# Tuning a minibinder against a DUF1320 protein

The target is a DUF1320 domain-containing protein from Victivallales, or possibly one domain of it. The site spans several helices and a loop, with both hydrophobic and charged side chains.

Target sequence: MYTTLEAFERRLGRAYCEIYATDAPRALADLATAQAEIDGKLARRYAVPLTGQIAGSLAAEWQLVLASELAFGNTASGDLPAKLQKRIDEVRKQLEAAASGDMLLPDAAESAETGATFIASDPPVFGRKNMKGY

Starting minibinder, 78 residues: SSEIMELLEELQAAVEELKAQGNEDAPAYSFARFQIPQLVAYIYEDEEDEEIDEEDVERIKELIKLLLEDIKKVLAAQ

Backbone model:
Amino acid sequence: MYTTLEAFERRLGRAYCEIYATDAPRALADLATAQAEIDGKLARRYAVPLTGQIAGSLAAEWQLVLASELAFGNTASGDLPAKLQKRIDEVRKQLEAAASGDMLLPDAAESAETGATFIASDPPVFGRKNMKGY
Amino acid sequence: SSEIMELLEELQAAVEELKAQGNEDAPAYSFARFQIPQLVAYIYEDEEDEEIDEEDVERIKELIKLLLEDIKKVLAAQ
Repeated sequence: MYTTLEAFERRLGRAYCEIYATDAPRALADLATAQAEIDGKLARRYAVPLTGQIAGSLAAEWQLVLASELAFGNTASGDLPAKLQKRIDEVRKQLEAAASGDMLLPDAAESAETGATFIASDPPVFGRKNMKGY
Repeated sequence: SSEIMELLEELQAAVEELKAQGNEDAPAYSFARFQIPQLVAYIYEDEEDEEIDEEDVERIKELIKLLLEDIKKVLAAQ
């Protein structure tokens, strides 16, 4: 969704053929799983999938890195290259920051709310356990 | 590598302009403040290991250019 199978092939280089060989549907499934993690983490704050140019560019990189984690998890050893592990950690930090609002996505659309009552009664700072008439 | 550093310098200057306008609430300010330190760290780390991959260079350049365009719109809207 955010990236392409071609971009994933380029990212993995020779490792793509070693991991997926003739199983392009599995590579597409790993990309879809990575997108599901991104969308799942951001859905409370943003309309998903993300559509802005800046947000989409960042999400494409997130999808590539998270799908690469799944790719190497499919190898016999399951070992991740150290550089990839560091990139994964960075991506997950960025996802958490985007989800919490510590890092705002400047061109992403806000999530469609389930109802005006939810928004009016649930201030984002205080959480629900404190909710009485504010 | 020198083009990325020039773009990062331009981005930092644009962020300072947003601050000077009092536009610290703009989403682009929040995003840039988070991204700049990570981009700098990534560039310096890659110099230790080898030059950054060309595809990553182009991706980072494009991200900075898009962010600069967004910031310029915010600056012009005052």

All structures and binding outcomes here are computed, and none has been measured. Each step mutates the running best and is compared with it, and mutations carry forward only when a variant takes its place.

## Step 1: A26Y

Problem: Binder Ala26 sits in a loop, with no steady target contact. What does A26Y do?

Solution: Predicted affinity falls sharply. Tyrosine finds no steady partner either, so the contacts don't explain the loss.

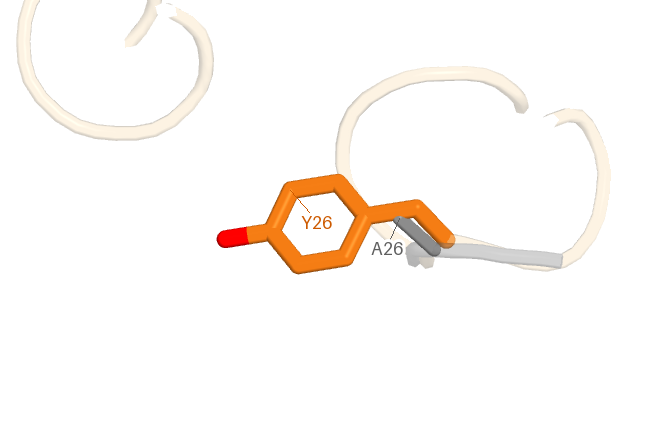
A26Y with the old side chain gray and the new one orange; target residues, blue in these close-ups, are too distant to appear. Here and below, any dashes link polar atoms that lie close in one sampled model; the description keeps to bonds found in a majority of the models.

## Step 2: F31Y, F34L, E55N, D70N

Problem: On binder helix 2, Phe31 nestles among target Ile54, Leu58 and the Met103 to Pro106 loop, while Phe34 meets target Gln94, Ala97 and Met103. On helix 3, Glu55 pairs with target Arg10 and Asp70 touches target Ile54. How do these four mutations fare?

Solution: The variant is predicted to bind much worse, with no reliable placement on the target. A hydroxyl in a greasy patch or a lost salt bridge could contribute, but neither is isolated.

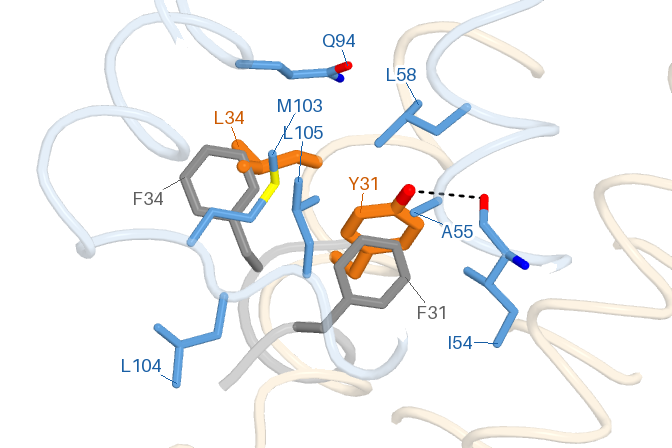
F31Y and F34L with target Ile54, Leu58, Gln94 and Met103 to Leu105.

## Step 3: F31V

Problem: Binder Phe31 spans the target's hydrophobic patch from Ile54 to Pro106. What happens with F31V alone?

Solution: Computed binding goes down steeply. Val31 reaches only target Pro106, and binder residue 30 stops packing against target Leu104. Valine is hydrophobic but probably too short to fill this space.

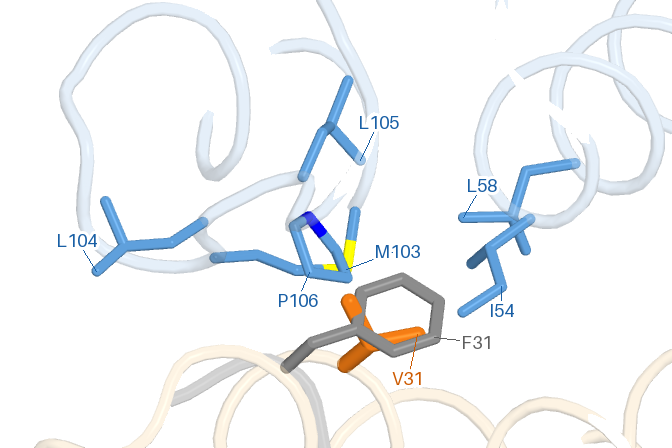
F31V with target Ile54, Leu58 and Met103 to Pro106.

## Step 4: D25K, S30N, F34Y, R59F

Problem: Binder Asp25 is a loop residue without steady contacts. Ser30 hydrogen-bonds to the backbone of target Asp102 and Leu104, and Phe34 lies against target Gln94, Ala97 and Met103. Arg59, on helix 3, pairs with target Glu61 but sits near target Arg11 and Arg87. What does this set do?

Solution: Predicted affinity rises, and this variant becomes the running best. Lys25 stays unengaged, Asn30 keeps the backbone bonds, and Tyr34 retains target Ala97 and Met103. Phe59 packs against target Leu58 and Glu61. Trading a salt bridge for hydrophobic contact and less repulsion may help, though the four mutations share the credit.

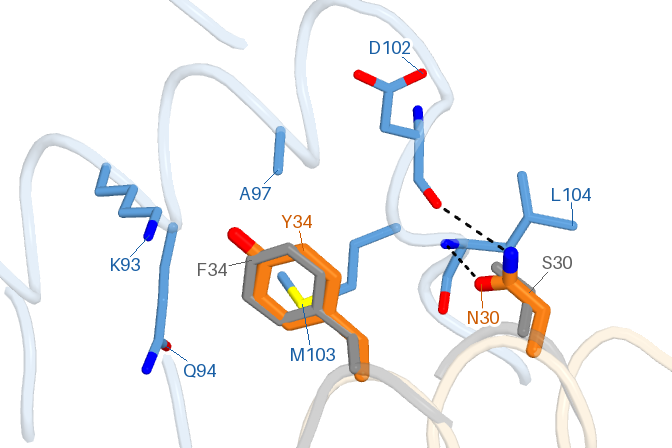
F34Y and S30N with target Gln94, Ala97 and Asp102 to Leu104.

## Step 5: E55F, F59H, L63T, L66M

Problem: Along binder helix 3, Glu55 pairs with target Arg10 and Arg11, Phe59 covers target Leu58 and Glu61, Leu63 grazes target Ile54, and Leu66 meets target Gln53 and Ile54. How does the helix take these mutations?

Solution: The calculation strongly disfavors them and gives no dependable pose. Losing an acid while making positions 59 and 63 more polar may undercut both charge pairing and packing.

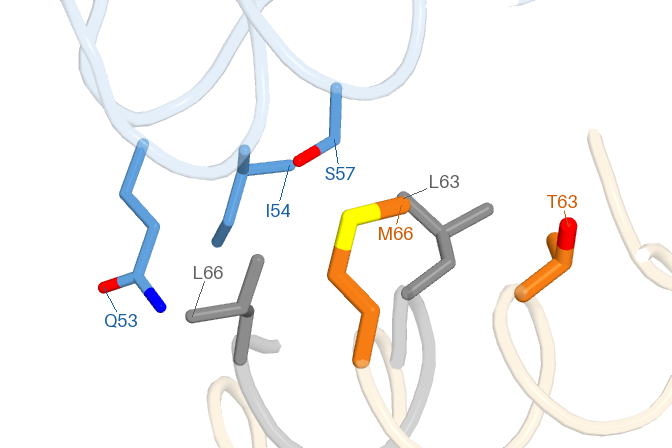
L66M and L63T with target Gln53, Ile54 and Ser57.

## Step 6: Q38G, E45R, L63F, D70E

Problem: On binder helix 2, Gln38 brushes target Gln94, and Glu45 pairs with target Lys86 near the like-charged target Glu90. Binder Leu63 and Asp70 flank target Ile54. What follows from changing all four?

Solution: The modelled interaction gets weaker. Gly38 and Arg45 have no steady partners. Phe63 and Glu70 pack on target Ile54, but binder Leu66 loses that contact and Phe59 slips from target Leu58 toward Ser57. The lost salt bridge, shifted packing or a helix-loosening glycine could each matter.

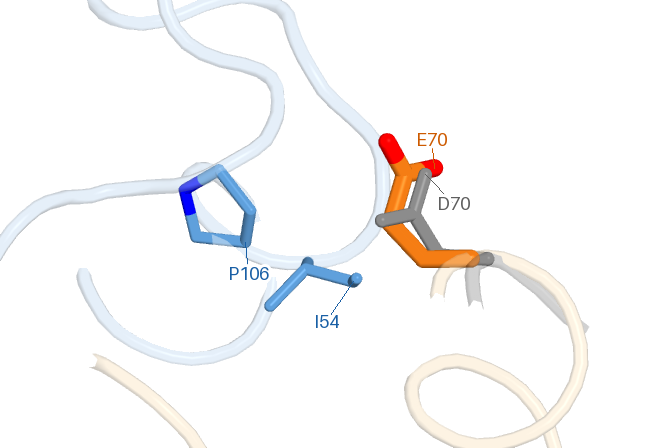
D70E with target Ile54 and Pro106.

## Step 7: D56E, F59N, L67R, D70E

Problem: On binder helix 3, Asp56 lies near target Glu61 and Phe59 rests on target Leu58 and Glu61. Leu67 skims target Ile54, which Asp70 also touches. Where do these mutations lead?

Solution: Predicted affinity drops a long way, and the complex cannot be modelled with confidence. Two hydrophobic side chains turn polar beside a greasy surface, a plausible but unisolated cause.

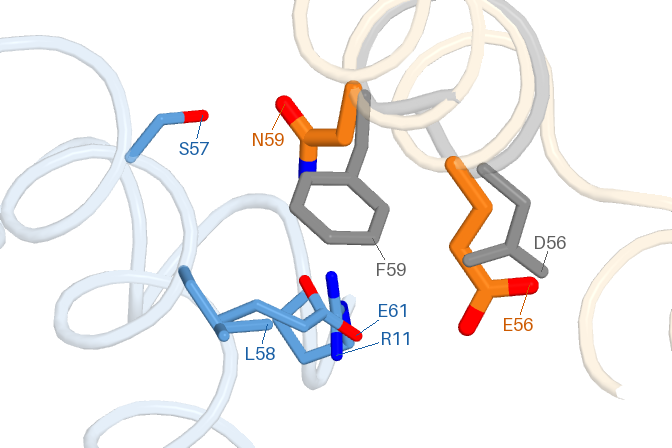
F59N and D56E with target Arg11, Ser57, Leu58 and Glu61.

## Step 8: Y42F, E55D, F59L, D70N

Problem: Binder Tyr42, on helix 2, leans on target Arg87. Glu55 pairs with target Arg10 and Arg11, Phe59 covers target Leu58 and Glu61, and Asp70 meets target Ile54. What do four conservative mutations do?

Solution: The design is predicted to bind far worse. Phe42 has no steady contact, and Leu59 merely grazes target Ser57 and Glu61. Asp55 keeps the bridge to target Arg10, and Asn70 stays on target Ile54. Thinner packing at 42 and 59 may be responsible.

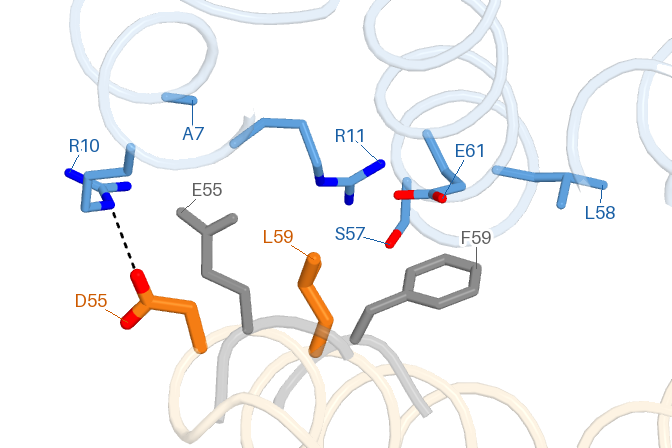
E55D and F59L with target Arg10, Arg11, Ser57, Leu58 and Glu61.

## Step 9: N30M, F31Y, E55L, L63F

Problem: Binder Asn30 bonds to the target loop's backbone, Phe31 fills the adjoining hydrophobic patch, Glu55 pairs with target Arg10 and Arg11, and Leu63 brushes target Ile54. How does this combination fare?

Solution: Computed binding goes far down, and no trustworthy pose emerges. Methionine and leucine cannot reproduce the polar contacts they replace, which may be part of the cause. Tyr31 again comes in company, so its share is unknown.

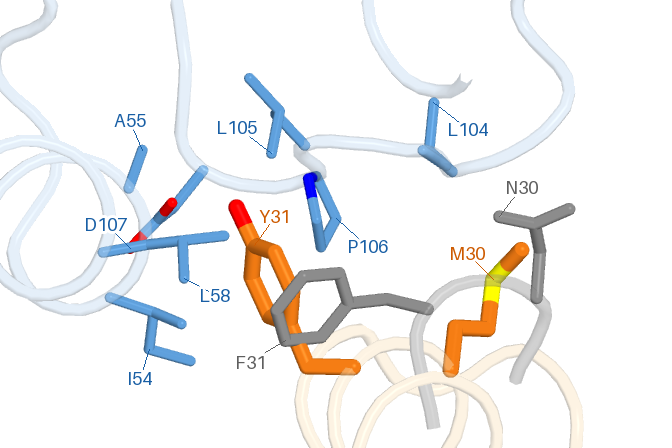
F31Y and N30M with target Ile54, Leu58 and Leu104 to Asp107.

## Step 10: D49E

Problem: Binder Asp49, on helix 2, has no steady target partner. What does the longer acid of D49E do?

Solution: Predicted affinity stays about level, and the running best stands. Glu49 keeps the charge and likewise finds no steady contact.

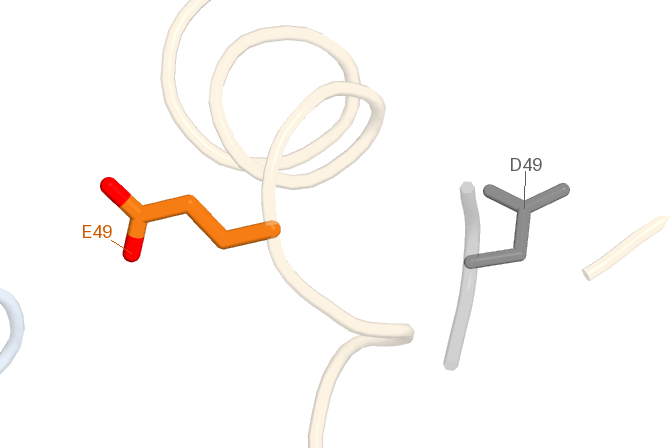
D49E, with no target residue near enough to draw.

## Step 11: Q38V

Problem: Binder Gln38, on helix 2, only brushes target Gln94. What is the effect of Q38V?

Solution: The design is predicted to bind better and becomes the running best. Val38 packs against target Glu90, as binder Tyr42 now does, and binder Asp46 gains a salt bridge to target Arg87. Binder Tyr34 leaves target Ala97, and Glu55 gives up target Arg10 as a salt-bridge partner. A compact side chain resting on the glutamate's carbon stem may let the helices sit more snugly.

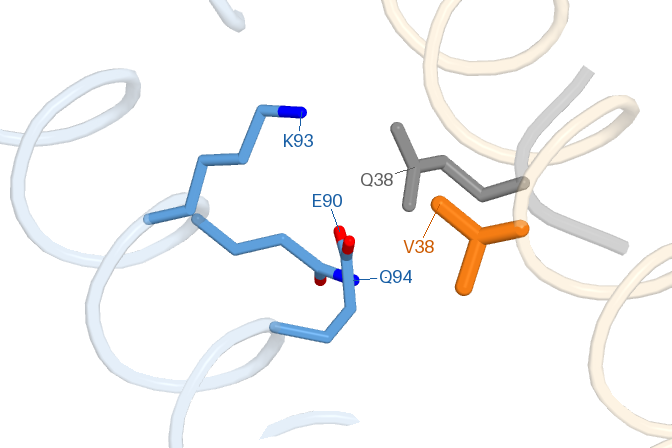
Q38V with target Glu90, Lys93 and Gln94.

## Step 12: L67Y

Problem: Binder Leu67, on helix 3, makes only glancing contact with target Ile54. How does L67Y compare?

Solution: The modelled interaction gets much weaker. Tyr67 does pack against target Ile54, but salt bridges from binder Asp53 to target Lys83 and binder Glu55 to target Arg11 disappear, while Glu55 regains target Arg10. The bulky ring may shift how the binder sits.

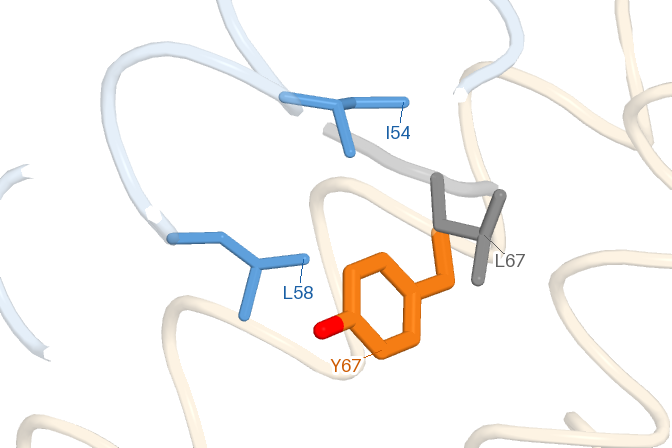
L67Y with target Ile54 and Leu58.

## Step 13: L67T

Problem: Starting again from binder Leu67, at the fringe of target Ile54, what does the smaller, more polar L67T do?

Solution: Predicted affinity falls heavily. Thr67 still skims target Ile54, but binder Phe31 loses target Leu104 and Leu105, even as Gln35 gains contacts with that loop. Leucine may support the binder's own packing around Phe31 in a way threonine cannot.

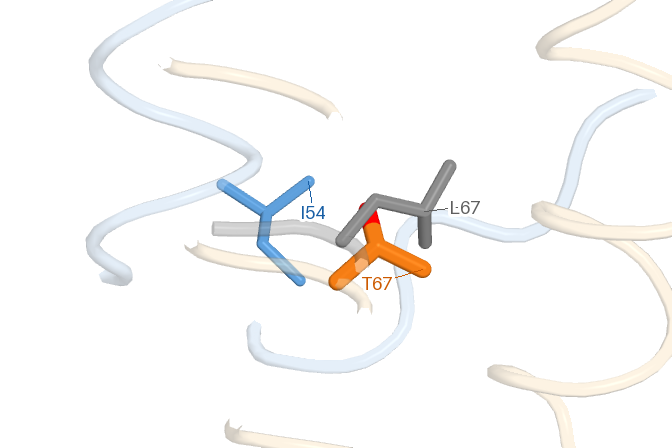
L67T with target Ile54.

## Step 14: P27I, Y34M, Y42W, E62W

Problem: Binder Pro27, early in helix 2, rests on target Leu104 and Pro106. Tyr34 bonds to the backbone of target Asp102 and packs on target Met103, Tyr42 meets target Arg87 and Glu90, and Glu62 on helix 3 grazes target Ser57. What do these hydrophobic replacements do?

Solution: They are heavily disfavored by the calculation, which leaves the pose uncertain. Methionine lacks tyrosine's hydroxyl and the tryptophans may crowd the interface, but the causes cannot be separated.

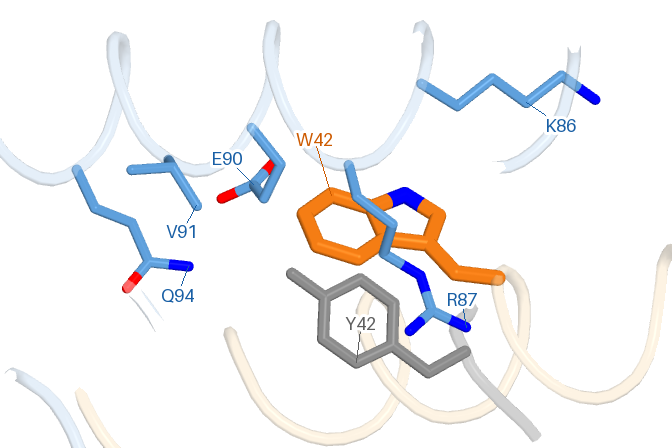
Y42W with target Lys86, Arg87, Glu90, Val91 and Gln94.

## Step 15: E55D

Problem: Binder Glu55 packs against target Arg10 and Arg11, with a salt bridge to Arg11 and a hydrogen bond to its backbone. What does E55D do alone?

Solution: Computed binding is essentially unchanged, so Glu55 stays. Asp55 keeps the packing and salt bridge with target Arg11, suggesting that charge matters more than length. This mutation alone is therefore unlikely to explain step 8.

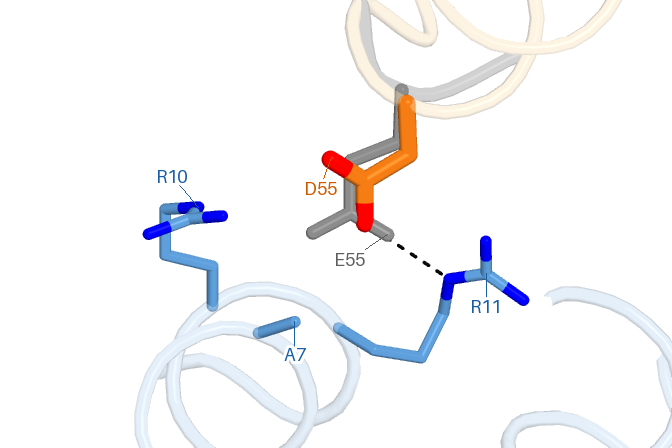
E55D with target Ala7, Arg10 and Arg11.

## Step 16: L67I

Problem: Binder Leu67 lightly touches target Ile54. How does its isomer fare in L67I?

Solution: The design is predicted to bind about as well, and Leu67 stays. Ile67 also grazes target Ile54, with small rearrangements elsewhere. Given tyrosine and threonine, the position seems to need a medium-sized aliphatic side chain.

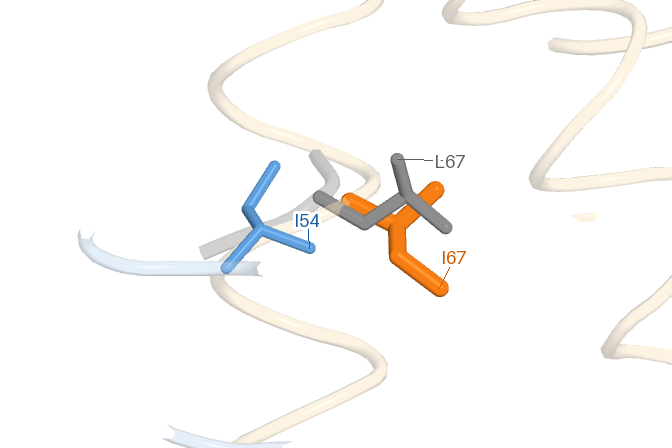
L67I with target Ile54.

## Step 17: Y34L, D46E, E55R, L66V

Problem: Binder Tyr34 holds target Asp102 and Met103, and Asp46 on helix 2 pairs with target Lys83 and Arg87. Glu55 pairs with target Arg11, and Leu66 meets target Gln53 and Ile54. What comes of these mutations?

Solution: The modelled interaction weakens greatly, with no convincing pose. Arg55 would face target arginines, so repulsion is a reasonable suspect, alongside smaller side chains at 34 and 66.

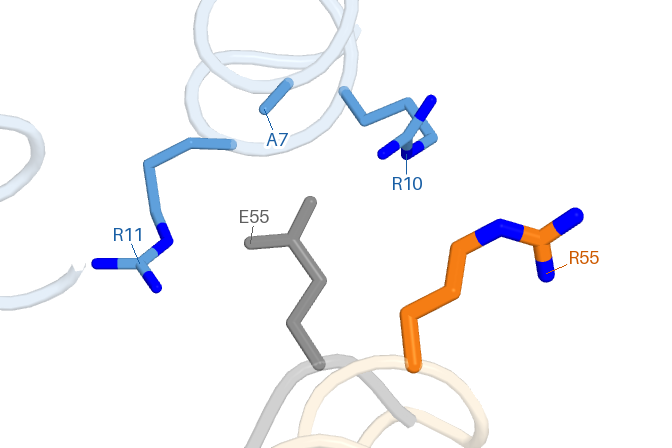
E55R with target Ala7, Arg10 and Arg11.

## Step 18: D49E

Problem: In the current running best, binder Asp49 just reaches target Lys83. What does D49E do in this setting?

Solution: Predicted affinity holds roughly steady, and Asp49 stays. Glu49 packs against target Lys83 without forming a salt bridge, and this peripheral contact apparently adds little.

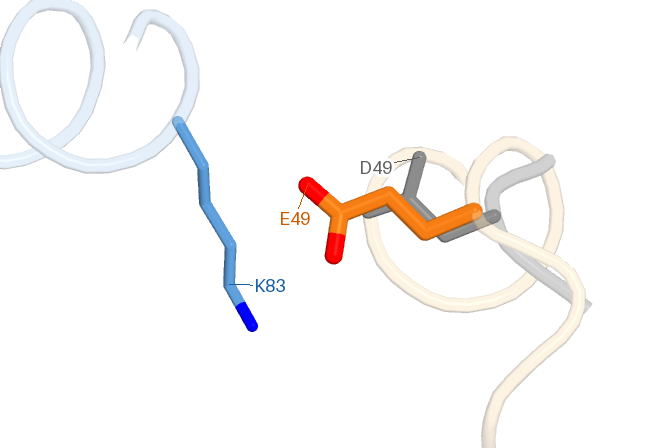
D49E with target Lys83.

## Step 19: F31L, D56Q, L63F, L67I

Problem: Binder Phe31 fills the hydrophobic patch, and Asp56 pairs with target Lys83 and Arg87 near the like-charged target Glu61. Leu63 skims target Ile54 and Ser57, and Leu67 skims Ile54. How does this set compare?

Solution: The calculation rates it about equal, leaving the running best in place. Leu31 reaches only target Met103 and Pro106, but Phe63 picks up target Leu58, and Gln56 hydrogen-bonds to target Glu61 and Arg87. These gains may offset the smaller side chain at 31.

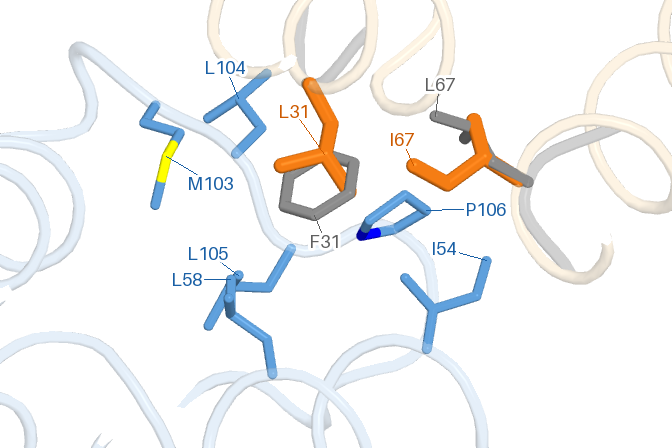
F31L and L67I with target Ile54, Leu58 and Met103 to Pro106.

## What this target wants

The best design comes from step 11 and carries D25K, S30N, F34Y, Q38V and R59F. It is predicted to bind far better than the start, with a confidently modelled interface.

Final sequence: SSEIMELLEELQAAVEELKAQGNEKAPAYNFARYQIPVLVAYIYEDEEDEEIDEEDVEFIKELIKLLLEDIKKVLAAQ

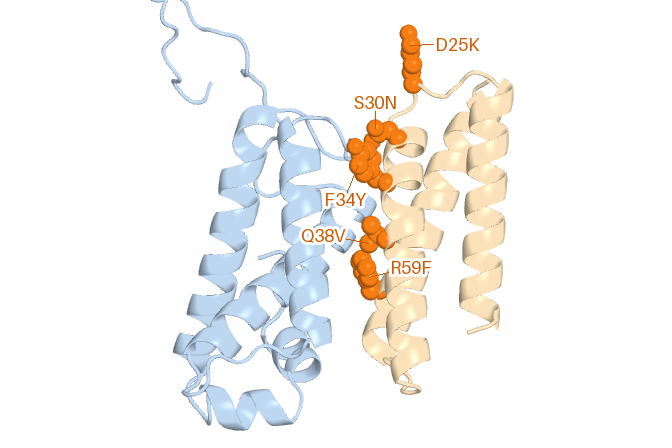
The final complex, with the target pale blue, the binder pale orange and the side chains changed from the start as orange spheres.

The predictions favor a large hydrophobic side chain at binder position 31, where phenylalanine spans target Ile54, Leu58 and the Met103 to Pro106 loop. Leucine is tolerated there alongside other mutations. Binder Pro27 also rests on that loop, while Asn30 and Tyr34 hydrogen-bond to its backbone. Binder Phe59 covers target Leu58, and Leu66 and Asp70 flank target Ile54. Many of these preferences rest on contacts and grouped mutations.

Along the charged side, the predictions favor a compact valine at binder position 38 against target Glu90, with Tyr42 beside it. Binder acids at 45, 46, 53 and 56 face target Lys83 or Arg87, and either acid serves at 55 opposite target Arg11.

They disfavor valine at 31, tyrosine at 26, and tyrosine or threonine at 67, where leucine or isoleucine fits. Combinations that remove the acid at 55 or the ring at 59 also fare poorly in the calculation. Even a residue that hardly meets the target can be costly to change.